The target is a DUF4440 domain-containing protein from Gammaproteobacteria.

Target sequence: MTDLLQHLRTLEAELHHPGVACSGERLAQLLHPQFHEVGRSGRRYDRDTVIAHLAQARGPTALAAQDYVLQALGPDCALLCYQSLHREGDGTQTALRASIWRRTPQGWQLFYHQGTAVPR

Starting antibody Fv, numbered sequentially along each chain: VH: QVQLVQSGAEVKKPGSSVKVSCKASGGTFRSAPIGWVRQAPGQGLEWMGVIIPAYGRTDYPQRFQGRVTITADESTATAYMELRSLRSDDTAVYYCAREEFDDDDIELLAYWGQGTLVTVSS VL: DIQMTQSPSSLSASVGDRVTITCRASDMIKILLNWYQHKPGEAPKLLIYSADVLDTGVPSRFSGSGSGTDFTLTINNLQPEDFATYYCQQFYTLTRSFGGGTKVEIK

Co-folded model of the target and the binder:
Amino acid sequence: MTDLLQHLRTLEAELHHPGVACSGERLAQLLHPQFHEVGRSGRRYDRDTVIAHLAQARGPTALAAQDYVLQALGPDCALLCYQSLHREGDGTQTALRASIWRRTPQGWQLFYHQGTAVPR
Amino acid sequence: QVQLVQSGAEVKKPGSSVKVSCKASGGTFRSAPIGWVRQAPGQGLEWMGVIIPAYGRTDYPQRFQGRVTITADESTATAYMELRSLRSDDTAVYYCAREEFDDDDIELLAYWGQGTLVTVSS
Amino acid sequence: DIQMTQSPSSLSASVGDRVTITCRASDMIKILLNWYQHKPGEAPKLLIYSADVLDTGVPSRFSGSGSGTDFTLTINNLQPEDFATYYCQQFYTLTRSFGGGTKVEIK
């Protein structure tokens, strides 16, 4: 596992997966100024909307992430792909995820995220 | 599936307190906020506060600060709302609601309990 | 606390009518607003979440719009089962404040 892969996995988990509630200040540090995402519904969300939503504290969840693959797209750009599994009620929901991370003077920042639900 | 079952109706005297329980089943209890809402006769829905069980974090609207306490017991998957110094205008149906966050889509869905009637009379 | 001002407080309409209900937030809430339908003796029912998305099973005659501070719920082709009280609720903050409600009555 490369050092960059492990670093970006850690940042990804801080933003979109359970473990620790992420503060609005921390979210503003991790999200690129041009960040946007597409939800599993196909709806597009801008940076400020995502910050407002994610800044509300949530406890750890039974979400697992696996099968991480990192592809460098340049010296300051990387694509992180992985599978997530979320227990919801008595079933398991699977999603395939893609994140584009950019290296900036402020550090690595999430530029784009998309989750795609896997049909059962 | 998520289900919320609340404790039964109560009749209380002014000046006393009431503690309504809300037992959750299905889903993960620690990670979901549990909110409380009431409706007095002839009145609208009124938010009373919320707890996030994992952190014990609570938030209350100003009008209920000092009178309401919301707690959670992870071992029994049960949330509680205690309202103190009851007055006759606290007569209402009290609902708990388990909120569902989605990391990918900006939404707040809720699963509601059946409601608990609390009557405050002398 | 964010205050939600709902208008009108009540309205009378006939089956088949188009009704419009508005909700104004005291501060910016982006799209973090839900619309609920509430009938006596029942728990509130979510109609529209995140300003403009219909919840599962909600008829398409319901629609929502708006962002920022001003939001609208529209009911087209009003049906007998739509006579209820409607509430907006913001979820921008943990204090999930509701509007004062709009009672829709049959004319």
């Amino acid at each position: 596992m490369t050092d960059l892969l492990q670093h970006l996995r850690t940042l990804e988990a801080e933003l979109h997966h359970p473990g620790v509630a992420c503060s609005g200040e921390r979210l503003a540090q991790l999200l690129h100024p041009q960040f946007h995402e597409v939800g599993r519904s196909g709806r597009r969300y801008d940076r400020d909307t995502v910050i407002a939503h994610l800044a509300q504290a949530r406890g750890p969840t039974a979400l697992a992430a696996q099968d991480y693959v990192l592809q460098a797209l340049g010296p300051d750009c990387a694509l992180l792909c992985y599978q997530s599994l979320h227990r919801e009620g008595d079933g398991t929901q699977t999603a395939l995820r893609a994140s584009i991370w950019r290296r900036t003077p402020q550090g690595w920042q999430l530029f784009y995220h998309q989750g795609t639900a896997v049909p059962r | 599936q998520v289900q919320l079952v609340q404790s039964g109706a109560e009749v209380k005297k002014p000046g006393s307190s009431v503690k309504v329980s809300c037992k959750a089943s299905g889903g993960t209890f620690r990670s979901a906020p549990i909110g409380w809402v009431r409706q007095a006769p002839g009145q609208g829905l009124e938010w009373m506060g919320v707890i996030i069980p994992a952190y014990g974090r609570t938030d209350y609207p100003q009008r209920f600060q000092g009178r309401v306490t919301i707690t959670a017991d992870e071992s029994t998957a049960t949330a509680y709302m205690e309202l103190r110094s009851l007055r006759s205008d606290d007569t209402a149906v009290y609902y708990c609601a388990r909120e569902e966050f989605d990391d990918d889509d900006i939404e707040l869905l809720a699963y509601w309990g059946q409601g608990t009637l609390v009557t405050v009379s002398s | 606390d964010i205050q939600m001002t709902q208008s009108p407080s009540s309205l009378s309409a006939s089956v088949g009518d188009r009704v419009t209900i508005t909700c104004r937030a005291s501060d910016m809430i982006k799209i973090l607003l839900n619309w609920y339908q509430h009938k006596p003796g029942e728990a509130p029912k979510l109609l529209i979440y995140s300003a403009d998305v219909l919840d599962t099973g909600v008829p398409s005659r319901f629609s929502g719009s708006g962002s920022g501070t001003d939001f609208t719920l529209t009911i087209n082709n009003l049906q007998p089962e739509d006579f209820a009280t409607y509430y907006c609720q913001q979820f921008y903050t943990l204090t999930r404040s509701f509007g004062g409600g709009t009672k829709v009555e049959i004319k």

All structures and binding effects described here are computed, and none is measured.

## Design 1

With VH L109->R, the modelled interface improves. Neither leucine nor arginine makes lasting contact with the target from this CDR-H3 position, so the contacts do not explain the gain. This design becomes the template.

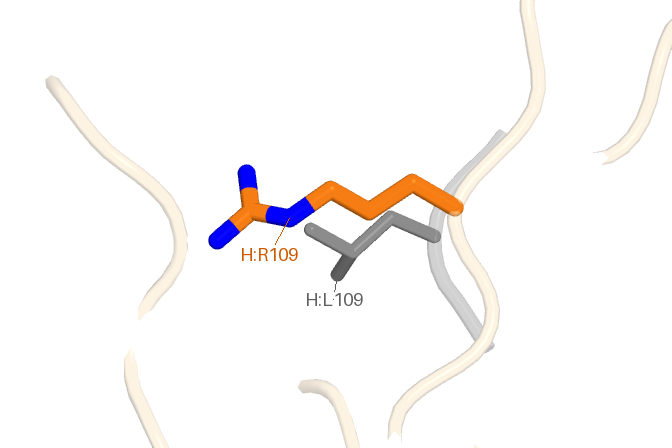
VH L109->R, with no target residue near enough to draw; close-ups show old side chains in gray, new ones in orange and target residues in blue. Only one of the repeated predictions is pictured each time, with dashes for its possible hydrogen bonds; the text follows the consensus of the predictions, so the two can differ.

## Design 2

VH D104->S / VL L32->D gives a large predicted loss, and no reliable binding pose emerges. In the template, VH D104 in CDR-H3 lies against target R40 and forms a salt bridge with target R97, while VL L32 in CDR-L1 only grazes the target. Removing an acid beside two arginines is a plausible cause, but the changes are not separated.

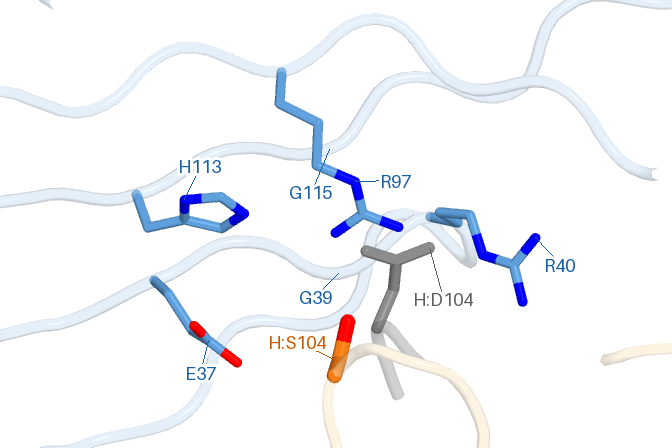
VH D104->S near target E37, R40, R97 and H113.

## Design 3

VL L32->R is expected to reduce affinity sharply. Leucine skims target T49, H53 and Q56, whereas arginine presses against H53 and hydrogen-bonds to it. Elsewhere, VH Y55 loses target V20, and VL K30 loses its salt bridge to target D46. The long, charged side chain may fit only by disturbing other contacts.

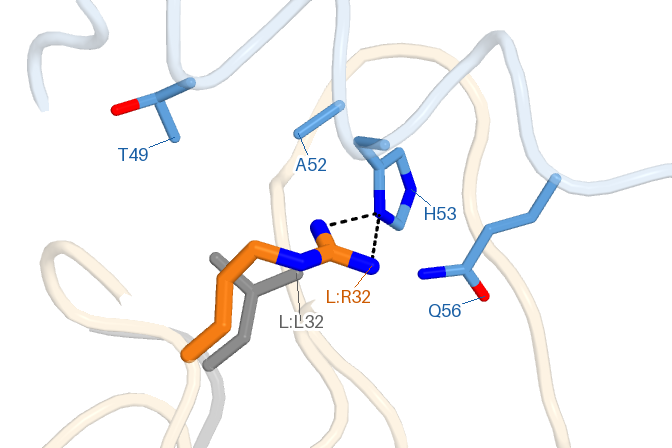
VL L32->R with target T49, A52, H53 and Q56.

## Design 4

VH R57->E / VH I106->S leaves predicted binding about the same, and the template stays. In CDR-H2, the glutamate trades contact with target A57 for a salt bridge to target R58. In CDR-H3, serine keeps the backbone hydrogen bond to target Y45 but gives up isoleucine's packing against target T49 and V50. Better charge pairing may offset poorer packing.

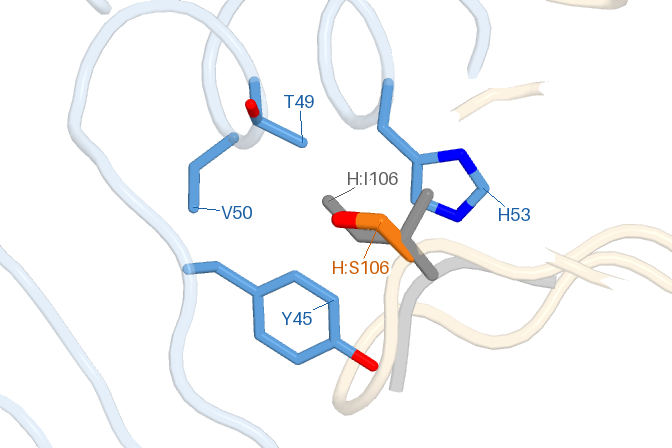
VH I106->S with target Y45, T49, V50 and H53.

## Design 5

The modelled interface deteriorates badly with VH Y55->K / VH F101->R / VH D105->I. VH D105 in CDR-H3 accepts hydrogen bonds from the backbone of target R40 and S41 and from the S41 and Y45 side chains, none of which isoleucine can do. VH K55 loses target V20 and G59, and VH R101 moves from target H53 and R58 to A57 and T61. Any of the three could contribute.

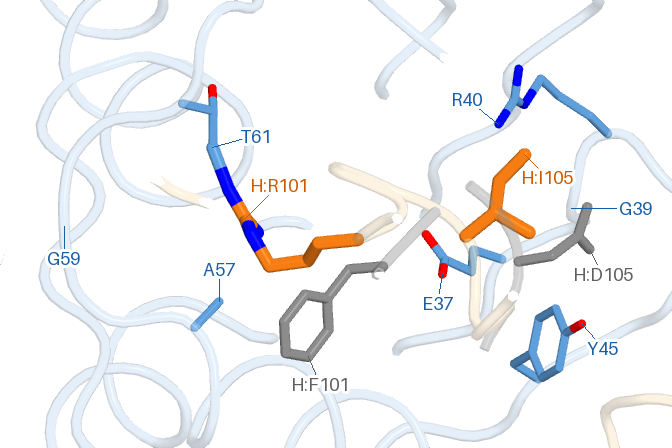
VH D105->I / VH F101->R near target R40, Y45, A57 and T61.

## Design 6

VH D103->Y / VH I106->V is expected to enhance affinity. VH D103 in CDR-H3 has just a hydrogen bond to target H86. Tyrosine instead nestles among target L15, H16, L54, L63 and R97 and hydrogen-bonds to the L15 backbone. Valine keeps isoleucine's contacts except target V50. Filling a largely hydrophobic patch with a ring is the likelier source of the gain, though neither change is tested alone. Both enter the template.

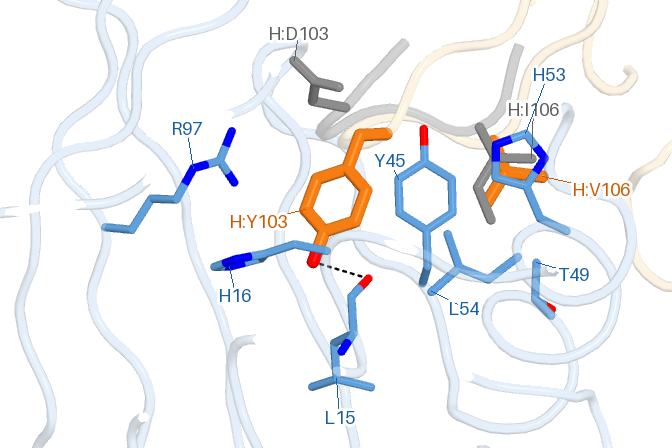
VH D103->Y / VH I106->V with target L15, H16, Y45, H53, L54 and R97.

## Design 7

For VH Y103->I / VH V106->S / VL F91->D, the predicted effect is strongly negative. The pose shifts, and VH I103 leaves the tyrosine's patch for target Y45, V50 and H53. VH S106 loses target T49 and H53, while VL D91 in CDR-L3 swaps a backbone hydrogen bond to target Q56 for a salt bridge to target R58. The new pairing apparently cannot make up for the rearrangement.

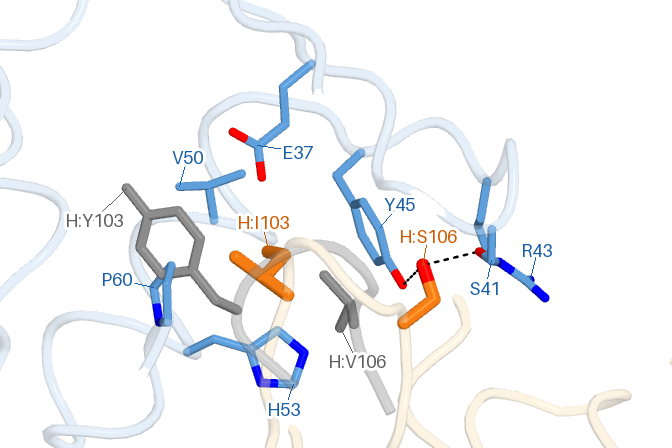
VH Y103->I / VH V106->S near target S41, Y45, V50 and H53.

## Design 8

VH D105->E brings a predicted loss. Glutamate keeps the charge and the hydrogen bonds, but its packing moves from target Y45 to R40, and VH Y103 loses its bond to the target L15 backbone. The extra methylene probably nudges the loop, suggesting that length matters here as well as charge.

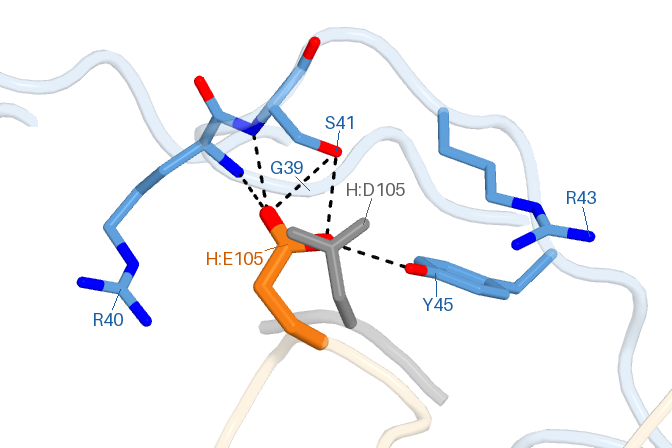
VH D105->E with target G39, R40, S41 and Y45.

## Design 9

VH F101->N / VH D105->F / VL K30->R is expected to reduce affinity greatly. In a shifted pose, VH F105 abandons the aspartate's polar site for target L15, V50 and L54, and VH Y103 loses L15. VH N101 replaces broad ring packing with a hydrogen bond to target R58. VL R30 in CDR-L1 pairs with target D48 as well as D46, but this seems too little to compensate.

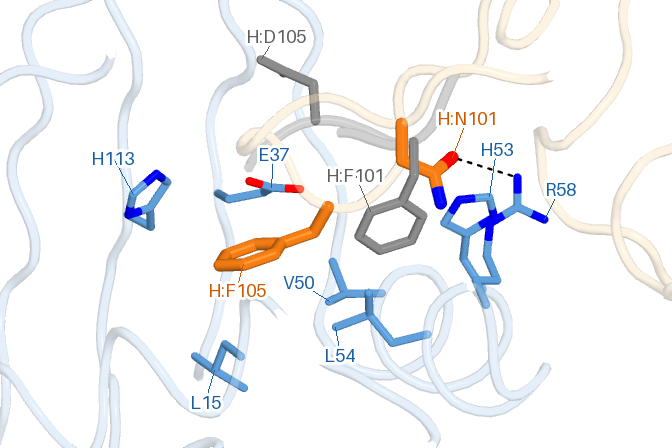
VH D105->F / VH F101->N near target L15, V50, L54 and R58, with the old binder laid onto the new pose.

## Design 10

With VH Y55->N / VH F101->Y / VH D102->F, the modelled interface deteriorates. VH N55 hardly reaches the target, where tyrosine covered V20 and R58 through P60. VH Y101 gains a hydrogen bond to target Q56 but loses L54 and A57. VH F102 in CDR-H3 meets target H86 and forfeits the salt bridge to target R40. Lost packing and lost charge may both count.

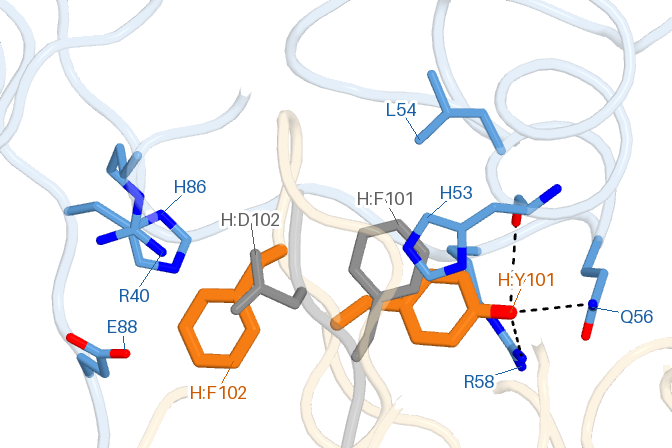
VH F101->Y / VH D102->F near target R40, H53, Q56 and H86.

## Design 11

The predicted effect of VH D102->H is negative. Histidine hydrogen-bonds to target R40 and E88 but cannot reproduce the salt bridge to R40. Next door, VH Y103 loses target L54 and its bond to the L15 backbone. This single change suggests that the acid both pairs with R40 and helps position the loop.

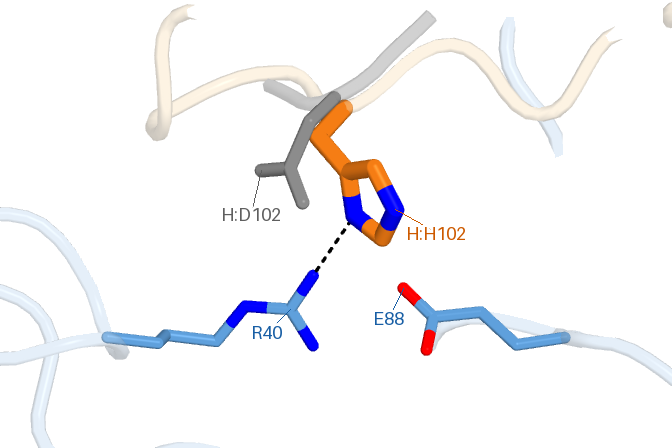
VH D102->H with target R40 and E88.

## Design 12

VH D102->S / VH V106->I yields a predicted loss. Isoleucine touches the same target residues as valine. Serine keeps the backbone hydrogen bond to target H53 but loses the R40 salt bridge, and VH Y103 loosens as in design 11. That resemblance points to the missing acid, without proving it.

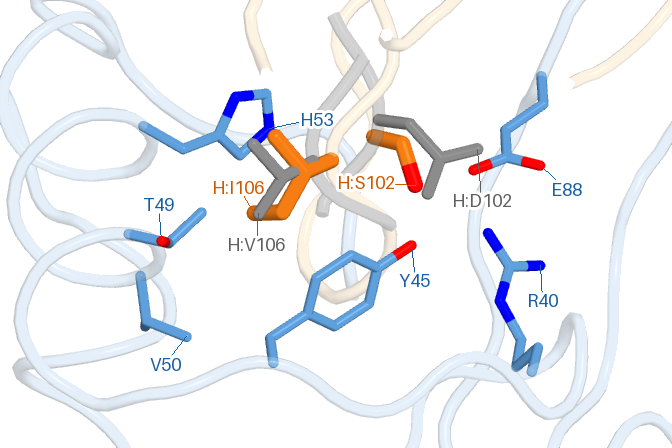
VH V106->I / VH D102->S near target R40, Y45, T49 and H53.

## Design 13

VH V106->F / VL R96->L is expected to reduce affinity. The ring adds target V50, but neighbouring VH D105 loses its packing against target Y45 and its backbone bond to target H53, which hints at crowding. In CDR-L3, leucine removes a positive charge near target R58 but also a hydrogen bond to target Q56.

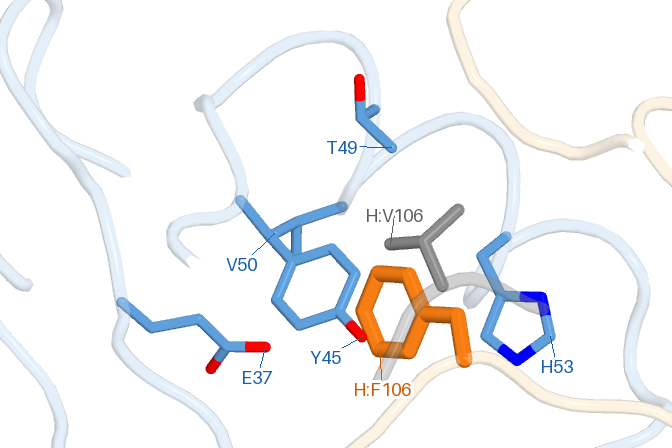
VH V106->F with target Y45, T49, V50 and H53.

## Design 14

VH F101->V / VL D52->Y makes the modelled interface deteriorate. Phenylalanine spans target H53, L54, A57 and R58, whereas valine only brushes H53. In CDR-L2, tyrosine rests against target R43 without the aspartate's salt bridge, and VL S50 loses its backbone bond to that arginine. Either change could account for the result.

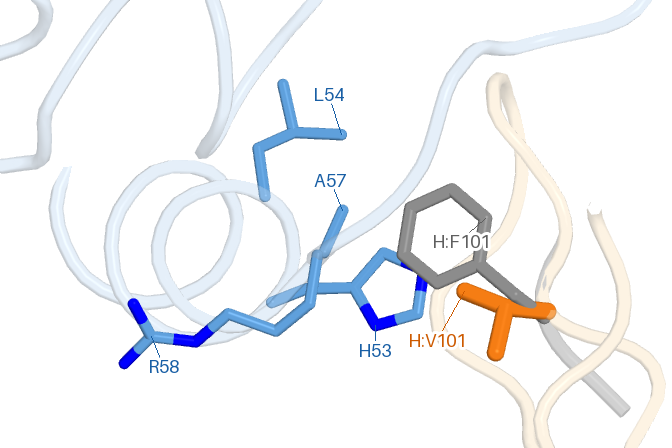
VH F101->V near target H53, L54, A57 and R58.

## Design 15

For VH Y103->E / VL L32->I / VL S50->G, the predicted effect is negative. Glutamate forms a salt bridge with target R58 but loses target L15, L63 and R97. VL I32 sits closer to target A52 and H53, and VL G50 keeps the backbone bond to target R43. The emptier hydrophobic patch is a likely, though unisolated, cause.

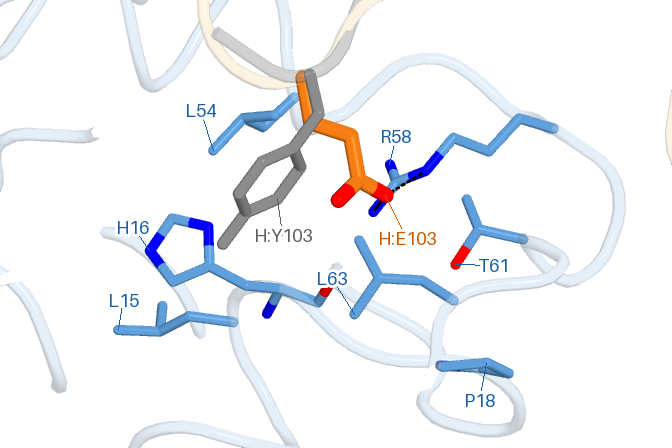
VH Y103->E near target L15, H16, L54, R58 and L63.

## Design 16

VH A54->K / VH D105->W / VL Y92->T produces a large predicted loss, with no dependable pose. In the template, VH A54 touches target P60, and VL Y92 contacts target A52 and Q56. Tryptophan is bulky and cannot supply the hydrogen-bond network of VH D105, which may be enough, but the other changes could contribute.

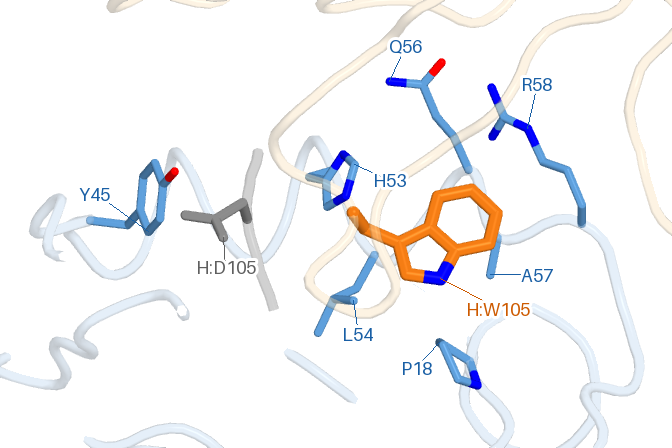
VH D105->W near target Y45, H53 and L54, with the variant laid onto the earlier design's pose.

## Design 17

VH P33->R / VH I52->V / VH E107->H gives a predicted gain. In CDR-H1, proline lies against target R58, while arginine reaches the backbone of target Q56 with a hydrogen bond. VH V52 keeps isoleucine's contact with R58, and VH position 107 only skims target H53 either way. The new bond may help, but no change is isolated. All three are kept.

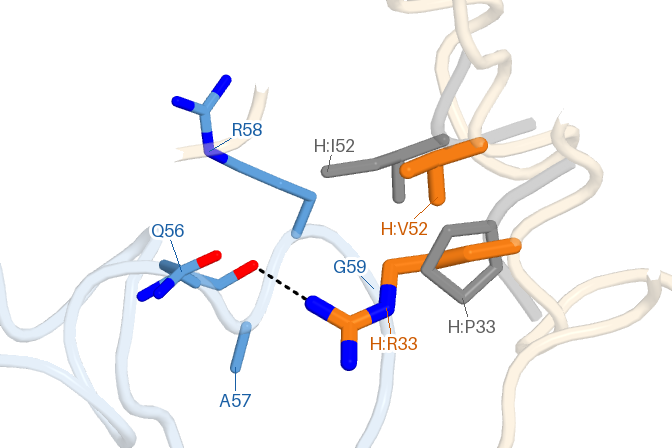
VH I52->V / VH P33->R with target Q56, A57, R58 and G59.

## What the predictions favor

Design 17 is the best overall and is expected to bind far better than the starting design. It carries VH P33->R / I52->V / D103->Y / I106->V / E107->H / L109->R, with VL unchanged.

Final sequence: VH: QVQLVQSGAEVKKPGSSVKVSCKASGGTFRSARIGWVRQAPGQGLEWMGVIVPAYGRTDYPQRFQGRVTITADESTATAYMELRSLRSDDTAVYYCAREEFDYDDVHLRAYWGQGTLVTVSS VL: DIQMTQSPSSLSASVGDRVTITCRASDMIKILLNWYQHKPGEAPKLLIYSADVLDTGVPSRFSGSGSGTDFTLTINNLQPEDFATYYCQQFYTLTRSFGGGTKVEIK

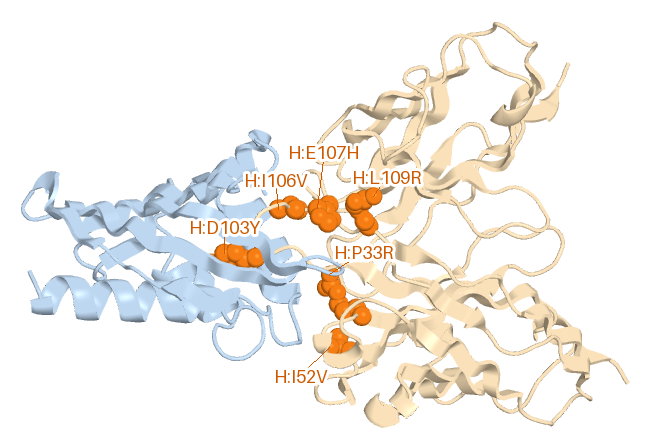
The whole final complex, with the target pale blue, the binder pale orange and side chains that differ from the start as orange spheres.

CDR-H3 carries the modelled interface. The predictions favor acids at VH 102 and 104, facing target R40 and R97, and aspartate specifically at VH 105, hydrogen-bonded to target R40, S41 and Y45. They favor aromatic rings at VH 101 and 103, covering the patch around target L15, H53, L54 and L63, and a modest aliphatic residue at VH 106, against target Y45 and T49.

Around this core, VH Y55 covers target V20, R58 and G59, while VH R33 and CDR-L3 hydrogen-bond to target Q56. VL K30 and D52 pair with target D46 and R43. Support for these positions comes mostly from contacts and combined changes.

The clearest things to avoid are arginine at VL 32, a longer acid at VH 105 and histidine in place of VH D102. Every design with a hydrophobic residue at VH 105 also fares far worse in the predictions, and a new salt bridge or hydrogen bond seldom appears to repay disturbing the CDR-H3 contacts.